Residue changes in a designed minibinder against a PTS transporter subunit EIIB

The target is PTS transporter subunit EIIB from an uncultured Clostridium species, possibly one domain of it.

Target sequence: MKDIVSGKIKVEEVAEKPKVRAKKDGLAGIAEGLLEAIGGKENIEVLDNCVTRLRLTLKDASIIDEPRIKALGAKGIMKLGSNNVQIIMGTLADPIAGEMKKLV

Starting binder sequence: SALMRDFQRLLDRVDRLFEAGMPERAFTRALDREFRRFMRRRRRAAGGRLSAEFERFLRDLFRSLKAELRPYQRRRRRRRRRAANQ

Structure prediction before any mutation:
Amino acid sequence: MKDIVSGKIKVEEVAEKPKVRAKKDGLAGIAEGLLEAIGGKENIEVLDNCVTRLRLTLKDASIIDEPRIKALGAKGIMKLGSNNVQIIMGTLADPIAGEMKKLV
Amino acid sequence: SALMRDFQRLLDRVDRLFEAGMPERAFTRALDREFRRFMRRRRRAAGGRLSAEFERFLRDLFRSLKAELRPYQRRRRRRRRRAANQ
Repeated sequence: MKDIVSGKIKVEEVAEKPKVRAKKDGLAGIAEGLLEAIGGKENIEVLDNCVTRLRLTLKDASIIDEPRIKALGAKGIMKLGSNNVQIIMGTLADPIAGEMKKLV
Repeated sequence: SALMRDFQRLLDRVDRLFEAGMPERAFTRALDREFRRFMRRRRRAAGGRLSAEFERFLRDLFRSLKAELRPYQRRRRRRRRRAANQ
């Protein structure tokens, strides 16, 4: 199992895969889905970003839905000790962070 | 883990290279050099135990990121030139 992309998602059923990109287009839809996948605004202590990544401090990093985060376009997820999570989004990191901040 | 911290530092350097506004070809070459240096360091630290599957994953992830940043860097440079020329 790879350290960077480790973790199994625990779901009741995978047959109902999210169709986030099919139902909601654009950055706002991705941002909304990411917010849900990281446990909602109540789970966020710090929401920031750099050129390539979202930089999050979460109250509980164990509840994030990693498969969904990847389905929403994440290239990778780094859990950096404690409750620090970085989501590698490439050039979408900045506009997505902006949209997410509107929702929190 | 030491691997995660090293990869985070690699990505921080990618961020800085991108923000420096380098020409696309120079930017691409710098990224390739940094990734090769990172992989060499990790192989040495792992005593040659880094799996081929994991190396391929890291290479593919970095290649994907590089492919996105190259055209974006080109567009940023054109915007900066227009602003400077007024």

Every structure and every effect on binding described here is computed, not measured, and may be wrong.

The parent, meaning the best design so far, is at first the starting binder. One mutant combines Met4→Glu and Leu11→Arg, both in binder helix 1. Met4 lies against target Met78; Leu11 contacts target Arg53, Met78 and Ile88, and its backbone hydrogen-bonds to Arg53. The mutant should bind the target far less avidly than the parent, which is kept. The model finds no reliable placement for it. Charges probably suit this greasy patch poorly, and Arg11 would also face the like charge of target Arg53.

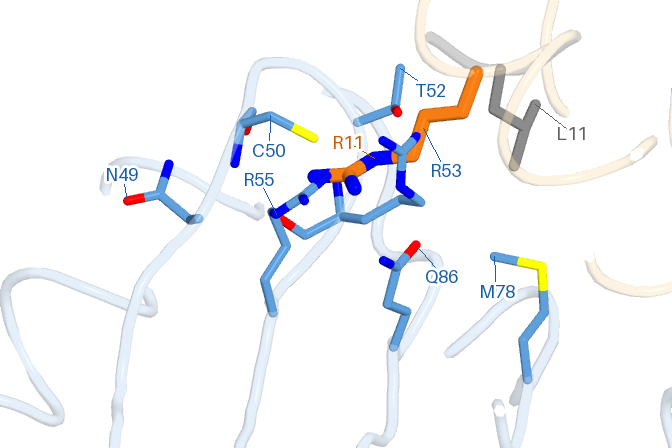
Close-up of Leu11→Arg, old side chain gray and new one orange, laid onto the parent's pose, with target residues including Arg53, Met78 and Gln86 in blue. Here and below, any dashes link polar atoms that lie close in one sampled model; the text follows the consensus of the predictions, so the two can differ.

The next mutant carries Phe54→Ala and Glu68→Trp, both in binder helix 3. Phe54 has no steady target contact, while Glu68 forms a salt bridge with target Lys75 and hydrogen-bonds to the backbone of target Thr91. In this binder, the pair is predicted to reduce binding greatly, so the parent stays. No dependable pose emerges. Trp68 cannot replace the negative charge opposite Lys75, a likely part of the problem.

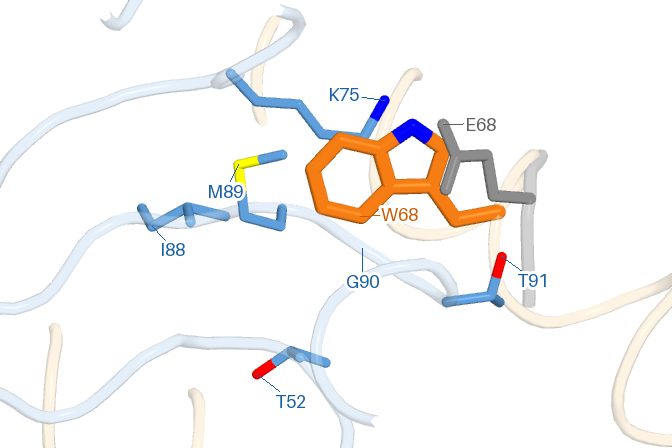
Close-up of Glu68→Trp, laid onto the parent's pose, with target residues including Lys75, Gly90 and Thr91.

Leu11→Ala and Leu61→Met come together next. Leu11 in helix 1 has the contacts given above; Leu61 in helix 3 rests on target Lys75 and Ile88. Binding to the target under this pair is predicted to be badly impaired, and the parent is unchanged. The docked arrangement is again uncertain. Ala11 is much smaller than leucine and probably leaves the greasy contact underfilled, though Met61 may contribute.

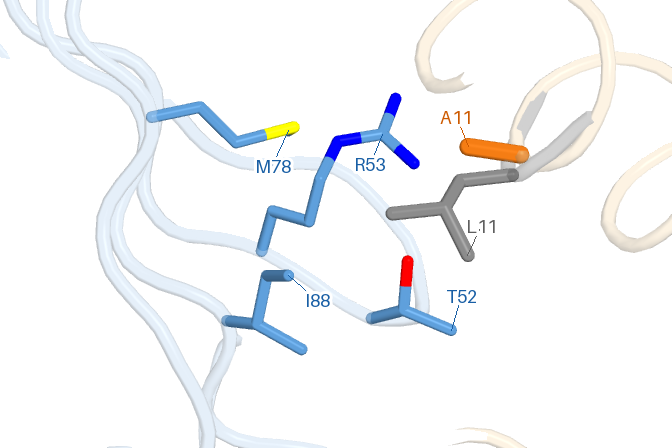
Close-up of Leu11→Ala, laid onto the parent's pose, with target residues Thr52, Arg53, Met78 and Ile88.

In another helix 3 pair, Phe54→Leu changes a residue without steady target contact, and Leu61→Glu changes the one resting on target Lys75 and Ile88. Phe54→Leu with Leu61→Glu: probably a worse binder, by a plain margin, so the parent stands. Glu61 only grazes target Ile4, and Leu54 still touches nothing steadily. Binder Leu69 and Tyr72 gain contact with target Val51, but Phe7 loses Met78. A charged side chain likely fits poorly beside Ile88.

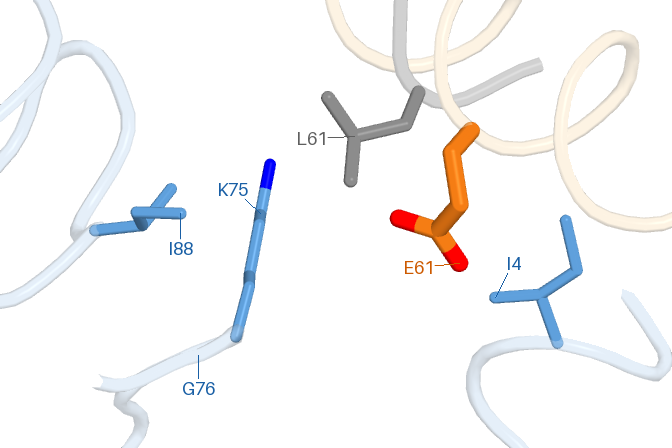
Close-up of Leu61→Glu, with target residues Ile4, Lys75, Gly76 and Ile88.

The following mutant holds three helix 1 swaps: Met4→Trp, Leu11→Ile and Asp15→His. Met4 and Leu11 cover target Met78, and Asp15 pairs with target Arg53, hydrogen-bonds to Thr52 and touches Cys50 and Val51. In the presence of the three swaps, binding to the target appears greatly diminished in the predictions, and the parent is retained. No trustworthy pose results. Losing the acid opposite Arg53 is a likely cost, but the swaps cannot be separated.

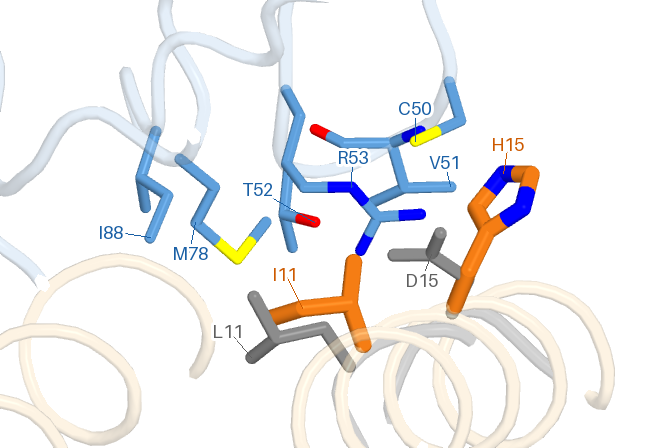
Close-up of Leu11→Ile and Asp15→His, laid onto the parent's pose, with target residues including Cys50, Thr52, Arg53 and Met78.

Met4→Ile, Phe54→Met and Glu68→Met are then tried at once. Met4 contacts target Met78, Phe54 nothing steady, and Glu68 target Lys75 and the Thr91 backbone. The mutant should bind the target less avidly than the parent, which remains in place. Ile4 moves to target Gly7, Lys8 and Leu80, Met54 brushes Ile4, and Met68 lies against Lys75 and Gly90. Without its acid, position 68 can no longer form the salt bridge, which plausibly hurts.

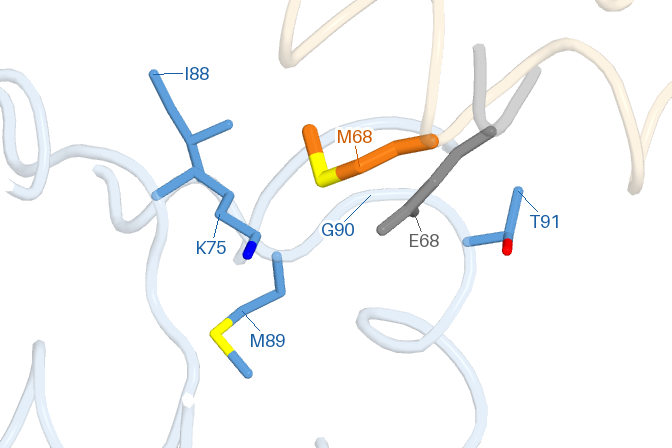
Close-up of Glu68→Met, with target residues Lys75, Ile88, Met89, Gly90 and Thr91.

Leu3→Phe and Leu11→Ile in helix 1 are joined by Glu53→Lys in helix 3. Neither Leu3 nor Glu53 has a steady target contact; Leu11 keeps its role against target Arg53, Met78 and Ile88. In this binder, the trio is predicted to reduce binding strongly, leaving the parent as it was. The pose shifts: Phe3 reaches target Val5, while Ile11 keeps only Arg53. Binder Asp12 loses its salt bridge with target Arg55, and Asp15 loses Cys50. The contacts do not show which swap causes the shift.

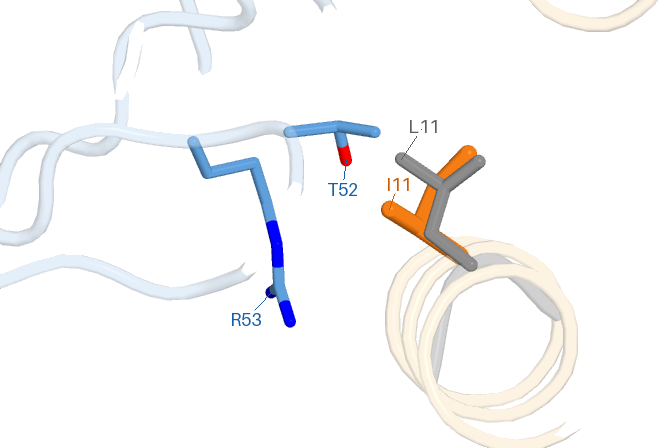
Close-up of Leu11→Ile, with the parent binder laid onto the mutant's pose and target residues Thr52 and Arg53.

Three more helix 1 swaps follow: Leu11→Val, Asp12→Pro and Asp15→Glu. Leu11 supplies the greasy contact, Asp12 forms salt bridges with target Arg53 and Arg55, and Asp15 engages Arg53 and Thr52. Binding to the target under these swaps is predicted to be severely impaired, so the parent holds. The model gives no settled pose. Proline tends to disrupt helices and carries no charge, making Pro12 a likely contributor.

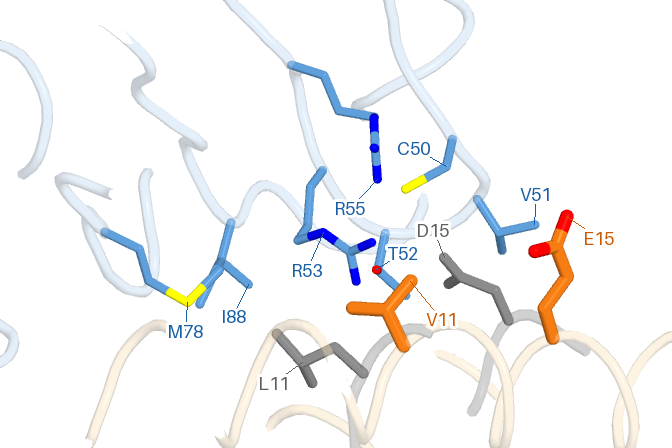
Close-up of Leu11→Val and Asp15→Glu, laid onto the parent's pose, with target residues including Thr52, Arg53, Arg55 and Ile88.

Two swaps near the start of helix 1 come next, Leu3→Phe and Phe7→Leu. Leu3 has no steady target contact, and Phe7 lies on target Met78. Leu3→Phe with Phe7→Leu: probably a better binder, so this mutant becomes the parent. Leu7 still covers Met78, and Phe3 makes no steady contact. Binder Gln8 loses target Gln86 and Leu69 loses Thr52, so the contacts do not explain the gain.

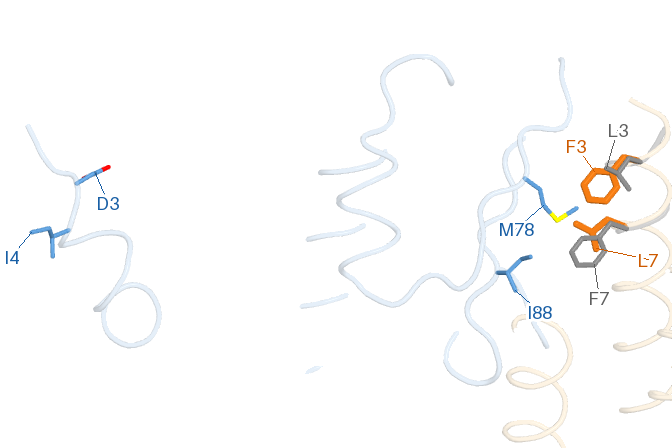
Close-up of Leu3→Phe and Phe7→Leu, with target residues Asp3, Ile4, Met78 and Ile88.

On this new parent, Leu11→Tyr, Asp12→Gln and Glu68→Thr are combined. Leu11 and Asp12 keep their earlier contacts; Glu68 pairs with target Lys75 and hydrogen-bonds to Thr91, including its backbone. In the presence of these swaps, binding to the target appears much diminished in the predictions, and the parent is not replaced. No pose is dependable. Gln12 and Thr68 both remove negative charge facing basic target residues, a probable weakness.

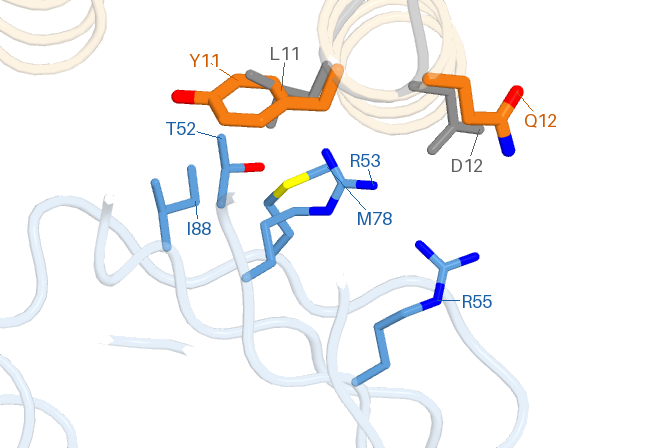
Close-up of Leu11→Tyr and Asp12→Gln, laid onto the parent's pose, with target residues including Arg53, Arg55, Met78 and Ile88.

Leu7→Phe, which restores the starting residue, is paired with Gln8→Ser. Leu7 lies on target Met78, and Gln8 lightly meets Met78, Leu80 and Gln86. The mutant should bind the target less avidly than the parent, which is kept. Phe7 still contacts Met78 and Ser8 contacts Leu80. These contacts give no clear reason for the drop.

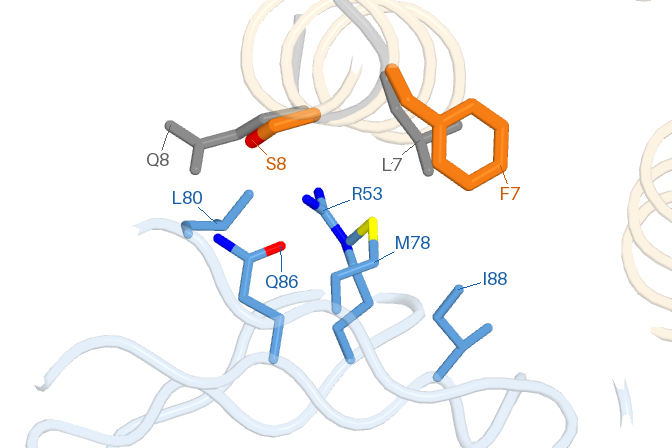
Close-up of Leu7→Phe and Gln8→Ser, with the parent binder laid onto the mutant's pose and target residues including Met78, Leu80 and Gln86.

Asp15→Phe and Phe18→Met in helix 1 are combined with Leu65→Ala in helix 3. Asp15 engages target Arg53 and Thr52, Phe18 sits on Val51, and Leu65 touches Thr52, Lys75 and Ile88. In this binder, the three swaps are predicted to reduce binding sharply, and the parent remains. The pose is unreliable. Phe15 lacks the acid that pairs with Arg53, and Ala65 offers less greasy surface; either could matter.

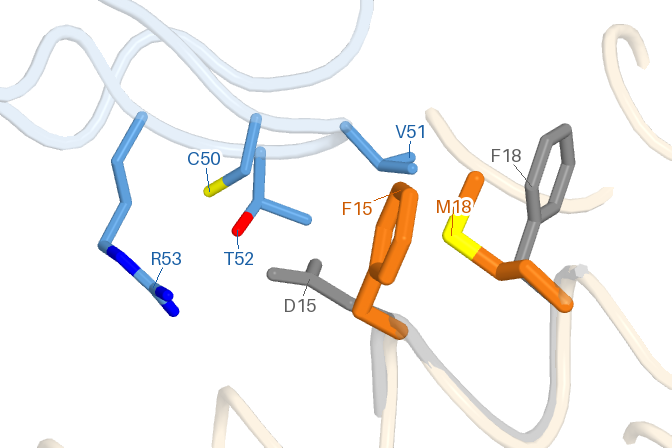
Close-up of Asp15→Phe and Phe18→Met, laid onto the parent's pose, with target residues Cys50, Val51, Thr52 and Arg53.

Leu11→Tyr returns, now with Asp15→Gln. The parent's Leu11 contacts target Arg53, Met78 and Ile88, and Asp15 has its salt bridge to Arg53. Binding to the target under this pair is predicted to be heavily impaired, so the parent stays. The model again fails to place the binder firmly. Gln15 is polar but uncharged, so it cannot keep the salt bridge.

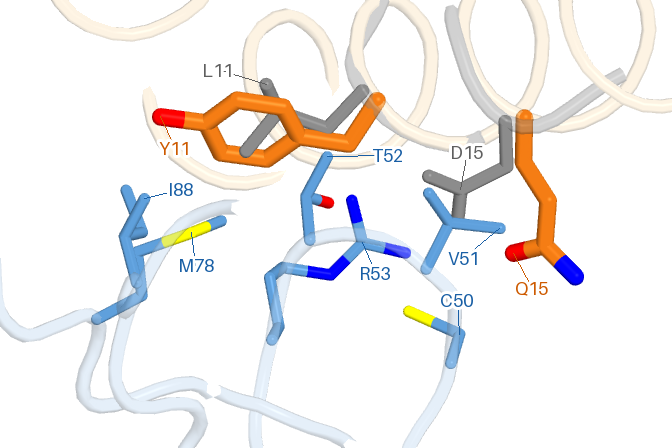
Close-up of Leu11→Tyr and Asp15→Gln, laid onto the parent's pose, with target residues including Thr52, Arg53, Met78 and Ile88.

Arg42→Glu in helix 2 is tried with Phe57→Tyr and Gln73→Ile in helix 3. Phe57 only skims target Lys75; Arg42 and Gln73 have no steady target contact. Arg42→Glu, Phe57→Tyr and Gln73→Ile: probably a better binder, and the new parent. Tyr57 hydrogen-bonds to the backbone of Lys75, a likely benefit of its added hydroxyl, while Glu42 and Ile73 stay clear of the target. The other two swaps may still contribute.

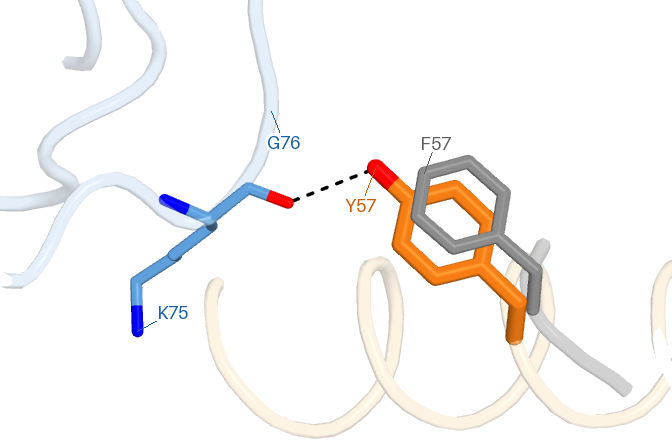
Close-up of Phe57→Tyr, with target residues Lys75 and Gly76.

Asp12→Glu and Phe18→Trp, both in helix 1, are made on that parent. Asp12 forms salt bridges with target Arg53 and Arg55, and Phe18 rests on Val51. In the presence of this pair, binding to the target appears greatly diminished in the predictions; the parent is unchanged. The pose shifts. Trp18 keeps Val51, but Glu12 merely skims Arg53, and binder Asp15 loses its hydrogen bond to Thr52. The charge at position 12 is intact, so glutamate's extra length may be what fits badly.

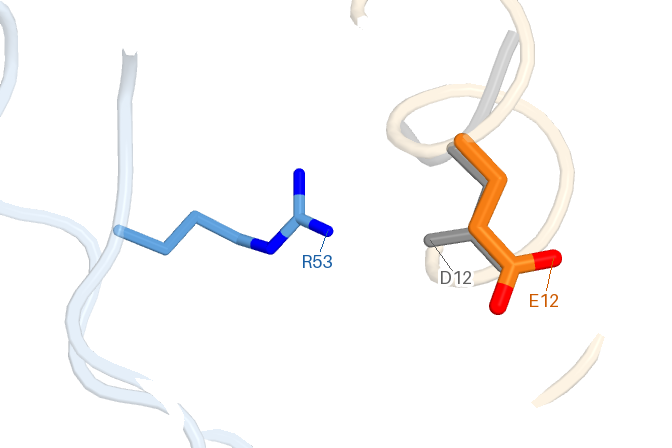
Close-up of Asp12→Glu, with the parent binder laid onto the mutant's pose and target residue Arg53.

Gln8→Ser in helix 1 reappears with Arg49→Gly in a loop and Pro71→Val in helix 3. Gln8 contacts target Met78; the other two residues have no steady target contact. The mutant should bind the target about as the parent does, and the parent is kept. Ser8 touches Leu80 instead, binder Leu69 gains Val51 and Thr52, and Glu19 loses Val51. These small exchanges are consistent with little net change.

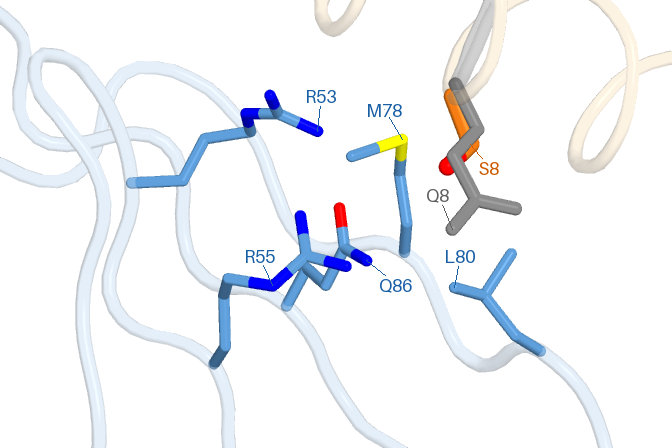
Close-up of Gln8→Ser, with target residues including Arg53, Met78, Leu80 and Gln86.

Leu11→Ala and Asp15→His in helix 1 are joined by Leu65→Ala in helix 3. Leu11 now contacts target Arg53 and Ile88, Asp15 pairs with Arg53, and Leu65 covers Thr52, Lys75 and Ile88. In this binder, the trio is predicted to reduce binding drastically, so the parent stands. No firm pose appears. Two leucines shrink to alanine, probably stripping away much greasy contact.

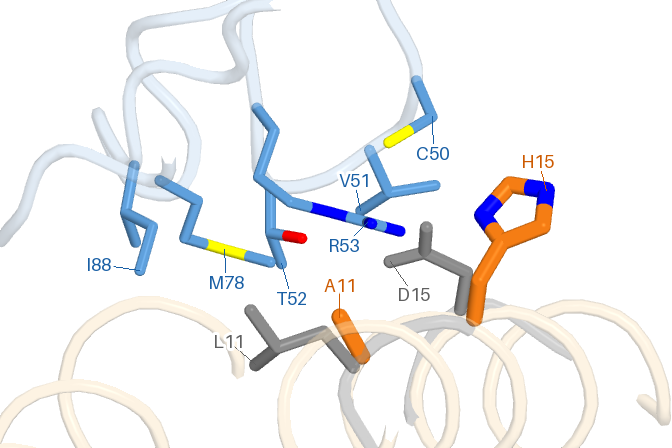
Close-up of Leu11→Ala and Asp15→His, laid onto the parent's pose, with target residues including Val51, Arg53, Met78 and Ile88.

Asp15→Val in helix 1 comes with Leu69→Met and Tyr72→Met in helix 3. Asp15 engages target Arg53 and Thr52; Leu69 and Tyr72 both lie on Thr91. Binding to the target under these swaps is predicted to be profoundly impaired, and the parent is retained. The binder adopts a different pose, with Val15 on target Met78 and Leu80, and Met69 and Met72 on Leu80. Val15 cannot pair with Arg53, which may favor the move.

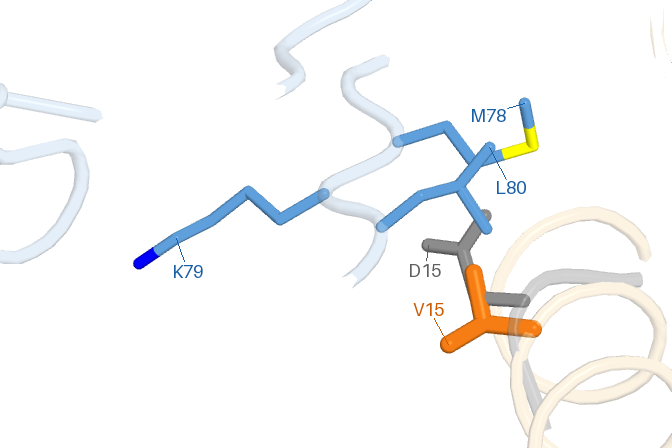
Close-up of Asp15→Val, with the parent binder laid onto the mutant's pose and target residues Met78, Lys79 and Leu80.

The best design overall is therefore the mutant that introduced Tyr57. It carries Leu3→Phe, Phe7→Leu, Arg42→Glu, Phe57→Tyr and Gln73→Ile, and is predicted to bind far better than the starting binder.

Final binder sequence: SAFMRDLQRLLDRVDRLFEAGMPERAFTRALDREFRRFMRRERRAAGGRLSAEFERYLRDLFRSLKAELRPYIRRRRRRRRRAANQ

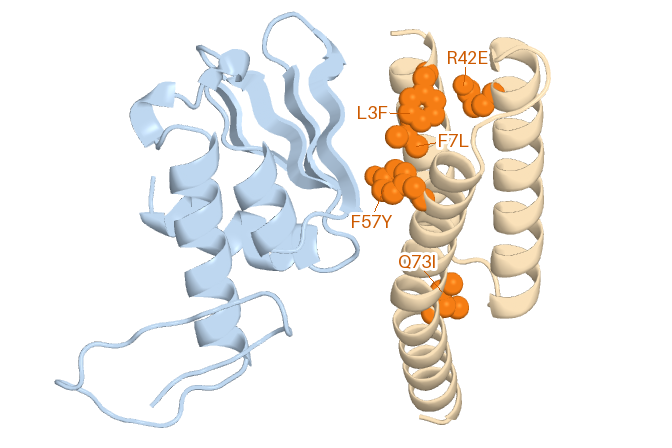
The whole final complex, target pale blue and binder pale orange, with the side chains that differ from the start as orange spheres.

The predictions favor a binder that sets acids against this target's basic residues and greasy side chains against its Met78 and Ile88. In helix 1, Asp12 faces target Arg53 and Arg55, and Asp15 faces Arg53 and Thr52. Every replacement tried at either position, glutamate included, belongs to a mutant predicted to be far worse, so aspartate looks preferred to acids in general. Leu11 seems similarly demanding: arginine, alanine, isoleucine, valine and tyrosine all appear in far worse mutants. Those swaps always came with others, so no single position is proven decisive. Met4 is best left alone on present evidence, and leucine looks preferable to phenylalanine at position 7, while serine at position 8 seems tolerable.

In helix 3, the predictions favor keeping Glu68 opposite target Lys75 and Thr91, keeping Leu61 and Leu65 as greasy contacts, and using tyrosine at position 57 to reach the Lys75 backbone. What to avoid is charge on the greasy patch, loss of the acids facing Arg53, Arg55 and Lys75, and trimming of the central leucines.